Side-chain changes in a nanobody directed at a PIN domain protein

The site on this PIN domain protein, from the Bacteroidota/Chlorobiota group, posed a problem of mixed chemistry. Aromatic and aliphatic side chains lay beside charged ones, across helices and loops, so a binder had to cover nonpolar surface while accommodating groups that need water or a polar partner. The binder was a nanobody. All structures and all shifts in binding were computed, and none was measured.

Target sequence: MIVVDTNVICNLYFPSNQTEAVEKVYKKMPLWAVPFLWRSEFRNAATLYFRRGILTLDAVKDATARAEEFLWGYEEMIESDEVFELVKKSTCSASDCEFVALAMRLSTKLITYDKKLSGSFLRWRYIRISS

Starting nanobody: QVQLVESGGGVVQAGGSLRLSCAASGSTYYIYEMAWYRQAPGNVRRLVAAITGPFSTTNYEDSVRGRFTISRDNAENTVSLQMNSLKPEDTAIYYCNVLAVSRDDNDYVTSWGQGTQVTVSS

In silico complex, binder last:
Amino acid sequence: MIVVDTNVICNLYFPSNQTEAVEKVYKKMPLWAVPFLWRSEFRNAATLYFRRGILTLDAVKDATARAEEFLWGYEEMIESDEVFELVKKSTCSASDCEFVALAMRLSTKLITYDKKLSGSFLRWRYIRISS
Amino acid sequence: QVQLVESGGGVVQAGGSLRLSCAASGSTYYIYEMAWYRQAPGNVRRLVAAITGPFSTTNYEDSVRGRFTISRDNAENTVSLQMNSLKPEDTAIYYCNVLAVSRDDNDYVTSWGQGTQVTVSS
């Protein structure tokens, strides 16, 4: 089981030049865990694909429903104390710190595209996907 | 810049089968979705079937569900439409369509094949 940030999920379900790289991650490590925050962030990304005319409203609604079904039962509430311990140690947003907090709780890796996130936490187990 | 080559159309009697194929070329693109559309005379082009994303999620128009099967070969960037139990109402020009993204600059492109005629006689 691994923790992924929302951009990894978006690159799996929406068209992107990163989709093949994320597909390889999924095939090797198919069990993903996320904070519930991912739902709001995913919907923001979906809205952008719709407004840019890349996907129809029905397509983004379908992708969202499928992503929610895929992650069902693997979504976690993150406690404020967990977040603020990591905010104290970094310049990352509280939102980004939720993903790190979950990876620490589960004693596993965080898969992320965020260069700041991956560079801010010394010796934390993460895999950054690069293009 | 994704080039599409369609094949497999023709004339068949009602109740028969045909298999359409479409090969996509353009190694600088990731193919996100491959689809078949059809256009009967005097009508607009309509979706028949699509295969989308990393899980090969399929979508079919209601009139072909259970009779047509879409599949793809990711290694060859080829999509196929197996059409069984054909009816005269299935007579149309069938078009292959892809939604792709450039690996280099994340630009999106939609490409269409030239079309292949399917004729189902009584």

Residues were numbered sequentially along each chain, without an antibody numbering scheme. Each mutant was compared with its parent sequence, the best design up to that point.

The first mutant had phenylalanine in place of Tyr32 in the nanobody's CDR1 loop and arginine in place of Pro54 in CDR2. Tyr32 had hydrogen-bonded to the backbone of target Tyr13 and rested against target Phe14 and Pro15, while Pro54 had met target Leu12 and Glu23. The pair was expected to reduce affinity. No reliable bound structure emerged, but removing a hydroxyl or replacing a compact, rigid proline could have been responsible.

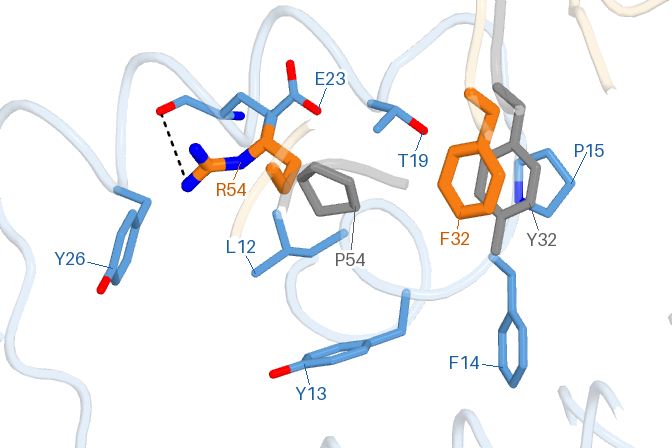
Phenylalanine in place of Tyr32 and arginine in place of Pro54 near target Leu12 to Pro15 and Glu23, with old side chains gray, new ones orange and target residues blue. Dashes in these pictures mark polar contacts in a single prediction; the description keeps to bonds found in a majority of the models.

Lysine in place of Pro54 was next combined with valine in place of Thr57, a CDR2 residue that had leaned on target Arg66. A large reduction in affinity was expected, and the complex could not be modelled with confidence. Any attraction between lysine and target Glu23 apparently did not compensate.

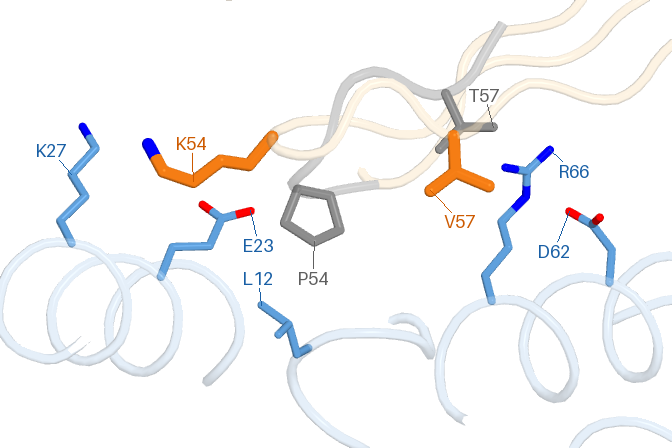
Lysine in place of Pro54 and valine in place of Thr57, with target Leu12, Glu23 and Arg66.

Another mutant carried isoleucine in place of Tyr30 and tryptophan in place of Tyr32, both in CDR1. Tyr30 had lain against target Thr19 and Glu20 and hydrogen-bonded to target Glu23; Tyr32 had engaged target Tyr13 to Pro15. These changes were expected to enhance affinity greatly, and the mutant became the parent sequence. Ile30 met target Asn17 and Glu20, and Trp32 covered target Tyr13, Phe14 and Pro15. Both tyrosine hydrogen bonds were gone, suggesting that nonpolar fit outweighed them, although neither change could be credited alone.

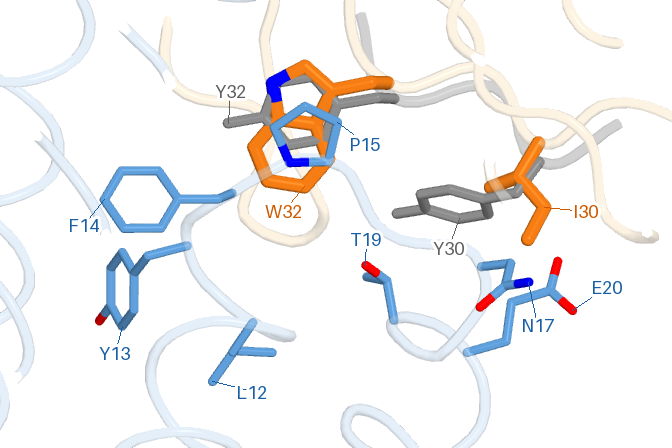
Isoleucine in place of Tyr30 and tryptophan in place of Tyr32, with target Tyr13 to Pro15, Asn17 and Glu20.

In CDR3, aspartate in place of Arg103 accompanied glutamate in place of Asp105. Arg103 had formed a salt bridge with target Glu20 and a backbone hydrogen bond to target Asn17, which Asp105 only grazed. Affinity was expected to fall sharply. The binding geometry was uncertain, but a negative charge facing target Glu20 would plausibly turn attraction into repulsion.

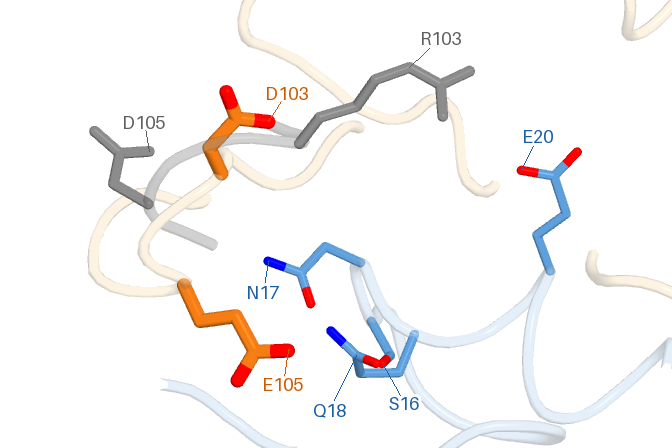
Aspartate in place of Arg103 and glutamate in place of Asp105, with target Asn17 and Glu20.

Glutamine in place of Phe55 was tested with alanine in place of Val101. In CDR2, Phe55 had sat against target Leu12, Tyr13 and Tyr26; in CDR3, Val101 had touched target Ser16. The mutant was expected to have much lower affinity and gave no dependable complex. Polar glutamine probably suited that hydrophobic patch poorly, and alanine offered less surface than valine.

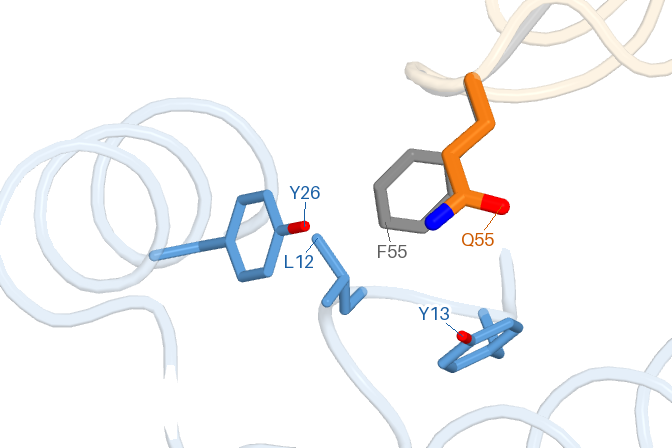
Glutamine in place of Phe55, overlaid on the parent's pose, with target Leu12, Tyr13 and Tyr26.

The next changes were leucine in place of Ile30, which had contacted target Asn17 and Glu20, and glycine in place of Ser102, a CDR3 residue that brushed target Asn17. Together they were expected to reduce affinity substantially. With no trustworthy pose, the cause stayed open: leucine branches differently from isoleucine, and glycine may have loosened the loop.

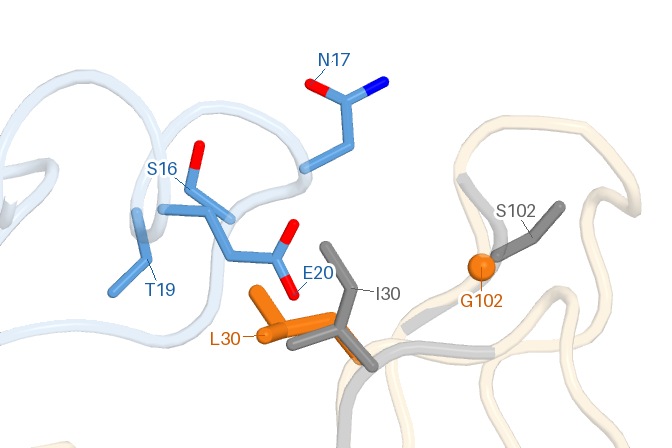
Leucine in place of Ile30 and glycine in place of Ser102, overlaid on the parent's pose, with target Asn17 and Glu20.

Phenylalanine in place of Trp32 was paired with asparagine in place of Leu99 in CDR3. Trp32 had spanned target Tyr13 to Pro15, whereas Leu99 scarcely reached target Ile54 and Leu55. A steep drop in affinity was expected, and the nanobody could not be placed reliably. The smaller ring may have covered too little, though asparagine could also have disturbed CDR3.

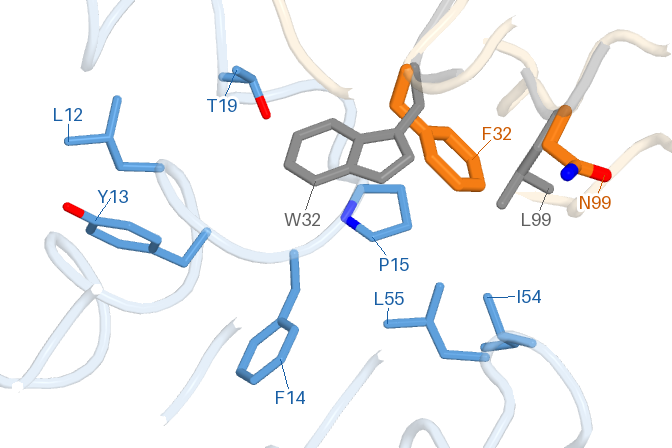
Phenylalanine in place of Trp32 and asparagine in place of Leu99, overlaid on the parent's pose, with target Tyr13 to Pro15, Ile54 and Leu55.

Phenylalanine in place of Trp32 was also combined with phenylalanine in place of Tyr29, a CDR1 residue without persistent target contact. This mutant was expected to reduce affinity greatly and lacked a credible pose. Because the accompanying change was mild, the loss of tryptophan was the likelier cause.

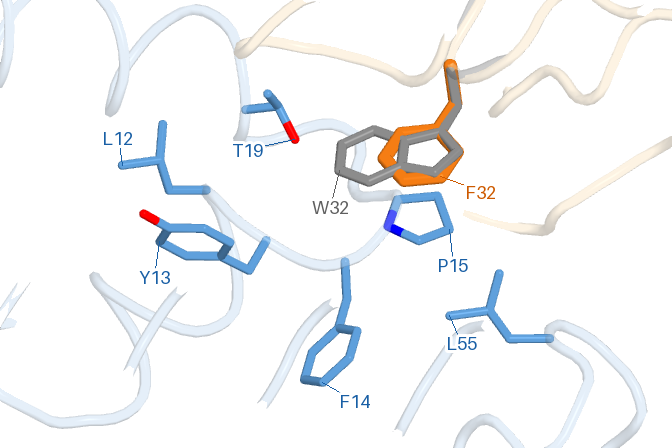
Phenylalanine in place of Trp32, overlaid on the parent's pose, with target Leu12 to Pro15.

A further mutant had glutamine in place of Glu33, which made no lasting target contact from CDR1, and tryptophan in place of Thr57, which had touched target Arg66. It was expected to enhance affinity and was carried forward. Trp57 kept the Arg66 contact and reached target Tyr13, while nanobody Pro54 lost contact with target Leu12. An indole can lie against both arginine and an aromatic ring, which may explain the gain. Gln33 still had no stable partner, but removing its charge might have contributed.

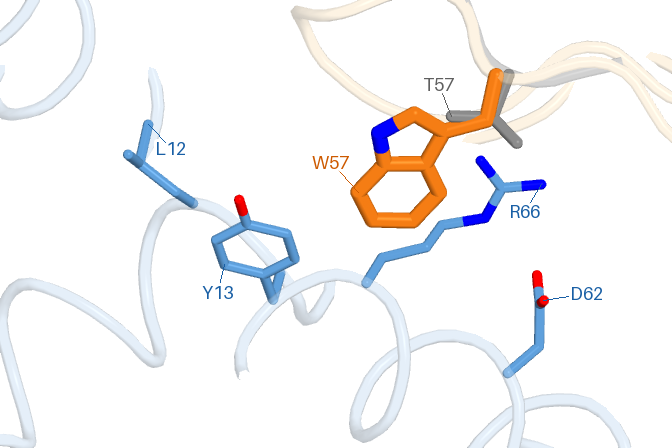
Tryptophan in place of Thr57, with target Tyr13 and Arg66.

Aspartate was then put in place of both Trp32, which by now covered target Leu12 to Pro15, and Trp57, which bridged target Tyr13 and Arg66. The expected result was a severe reduction in affinity. No convincing complex was obtained; small charged groups presumably could not replace broad rings on nonpolar surface, even with target Arg66 nearby.

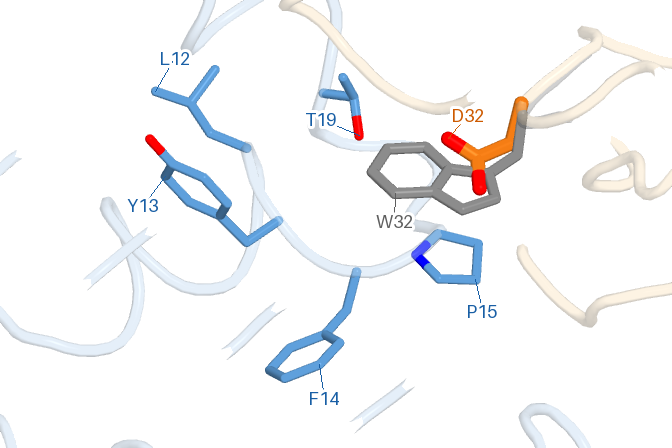
Aspartate in place of Trp32, overlaid on the parent's pose, with target Leu12 to Pro15.

Lysine in place of Pro54 and glycine in place of Ser102 were tested together. Pro54 had rested on target Thr19 and Glu23, and Ser102 had skimmed target Asn17. Affinity was expected to be much reduced. Lys54 touched only Glu23, without a salt bridge, and Gly102 remained marginal. Besides the lost Thr19 contact, both changes may have made their loops more flexible.

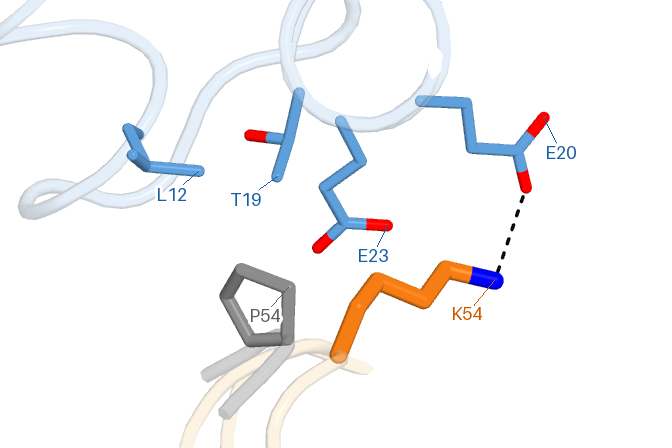
Lysine in place of Pro54, with target Thr19 and Glu23.

Valine in place of Trp32 came with tryptophan in place of Phe55. The former residue had covered target Leu12 to Pro15, and the latter had adjoined target Leu12 and Tyr26. This combination was expected to reduce affinity markedly, and its pose was unresolved. Valine may have been too small for its position, tryptophan too large, or both.

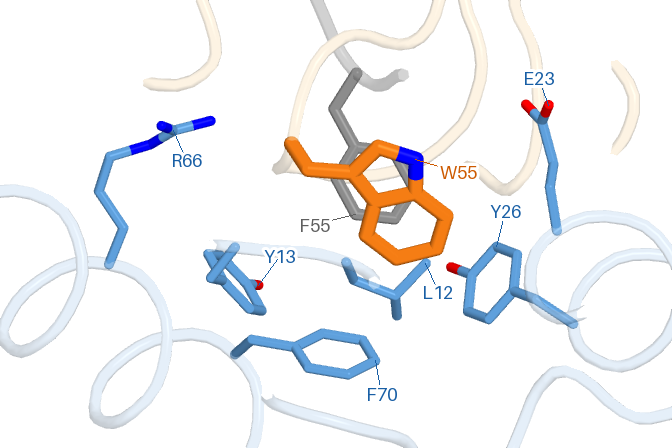
Tryptophan in place of Phe55, with target Leu12, Tyr13 and Tyr26.

Leucine in place of Phe55, the neighbor of target Leu12 and Tyr26, was joined by valine in place of Ser102, at the edge of target Asn17. Enhanced affinity was expected, and this mutant became the parent sequence. Leu55 contacted target Leu12, Tyr13 and Tyr26, and nanobody Trp32 gained contact with target Thr19. Leucine perhaps fitted the patch more closely. Val102 still only grazed Asn17, though its branching may have steadied CDR3.

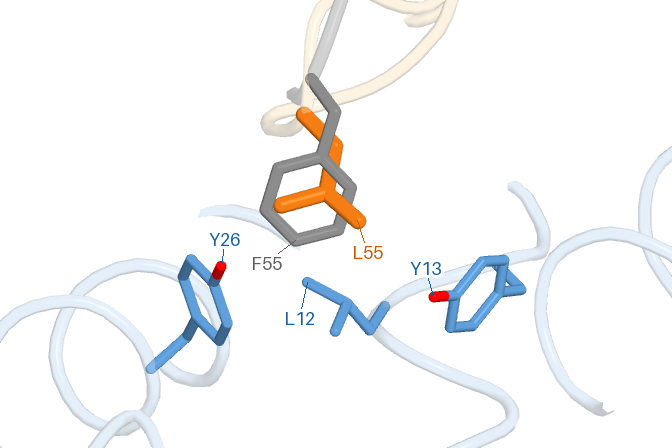
Leucine in place of Phe55, with target Leu12, Tyr13 and Tyr26.

The following mutant had asparagine in place of Ile30 and glutamine in place of Trp57. Ile30 had met target Asn17, Thr19 and Glu20, and Trp57 target Tyr13 and Arg66. A large loss of affinity was expected. Asn30 hardly reached Glu20, Gln57 retained only Arg66, and nanobody Arg103 lost its backbone hydrogen bond to target Asn17. The amides apparently gave up packing without adding polar bonds.

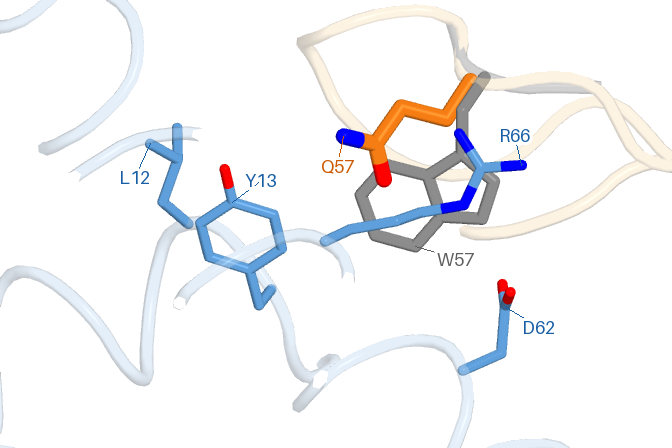
Glutamine in place of Trp57, with target Tyr13 and Arg66.

Asparagine in place of Arg103, the partner of target Asn17 and Glu20, was combined with leucine in place of Tyr108. This CDR3 tyrosine had hydrogen-bonded to the backbone of target Pro15 and nestled against target Pro15, Tyr49 and Ile54. The changes were expected to reduce affinity heavily. Asn103 merely brushed Asn17, and Leu108 kept only its packing with Pro15 and Ile54. Nanobody Pro54 regained target Leu12, but this seemingly could not offset the missing salt bridge and hydrogen bonds.

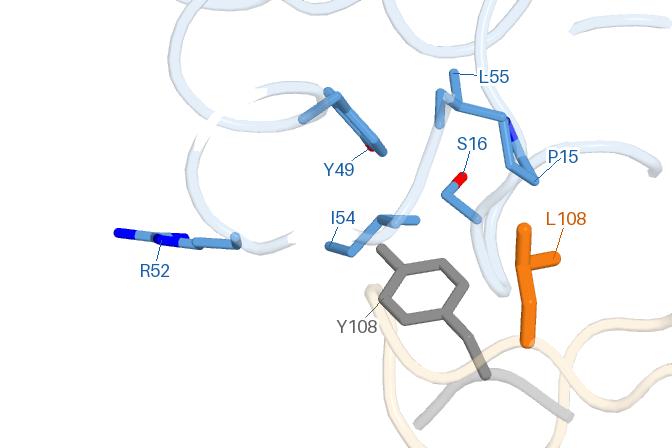
Leucine in place of Tyr108, with target Pro15, Tyr49 and Ile54.

Asparagine in place of Arg103 was also paired with leucine in place of Asn106, a CDR3 residue that had lain against target Asn17 and hydrogen-bonded to its backbone. Much lower affinity was expected. Asn103 made only faint contact with target Asn17, as did Leu106 with target Arg52. Nanobody Ile30 also lost target Glu20, and nanobody Leu55 lost target Tyr13, suggesting that the polar bonds of CDR3 had helped seat the other loops.

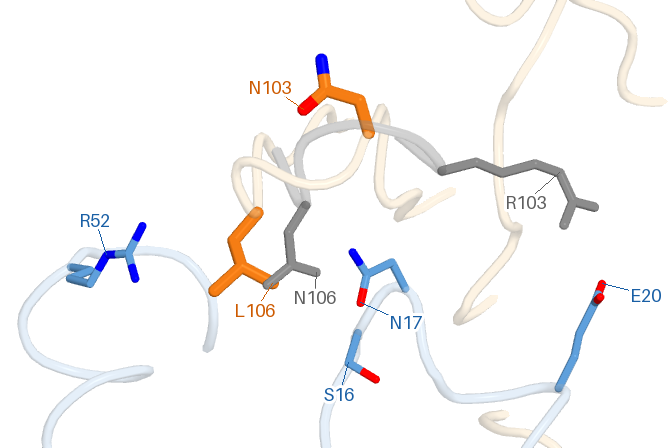
Asparagine in place of Arg103 and leucine in place of Asn106, with target Asn17, Glu20 and Arg52.

The best design overall carried Ile30, Trp32, Gln33, Leu55, Trp57 and Val102, and was expected to have far greater affinity than the starting nanobody. Its confidently modelled interface also included hydrogen bonds from the backbone of nanobody Thr58 to target Arg66 and from nanobody Asn59 to target Asp62.

Final nanobody: QVQLVESGGGVVQAGGSLRLSCAASGSTYIIWQMAWYRQAPGNVRRLVAAITGPLSWTNYEDSVRGRFTISRDNAENTVSLQMNSLKPEDTAIYYCNVLAVVRDDNDYVTSWGQGTQVTVSS

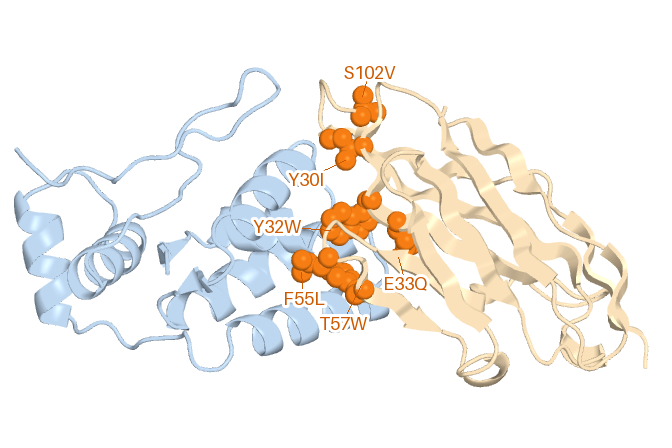
The final complex, with the target pale blue, the nanobody pale orange and side chains that differ from the start as orange spheres.

The predictions favored well-fitted nonpolar side chains in CDR1 and CDR2: isoleucine at nanobody position 30 against target Asn17, Thr19 and Glu20; tryptophan at 32 over target Tyr13 to Pro15; proline at 54 beside target Thr19 and Glu23; leucine at 55 against target Leu12, Tyr13 and Tyr26; and tryptophan at 57 across target Tyr13 and Arg66. In CDR3 they favored keeping Arg103 opposite target Glu20, with Asn106 and Tyr108 bonding to the target's loop backbone. Since changes came in pairs, individual preferences remained inferences. The features to avoid were smaller residues at 32, polar ones at 30, 55 or 57, long positive side chains at 54, glycine at 102 and loss of the positive charge at 103.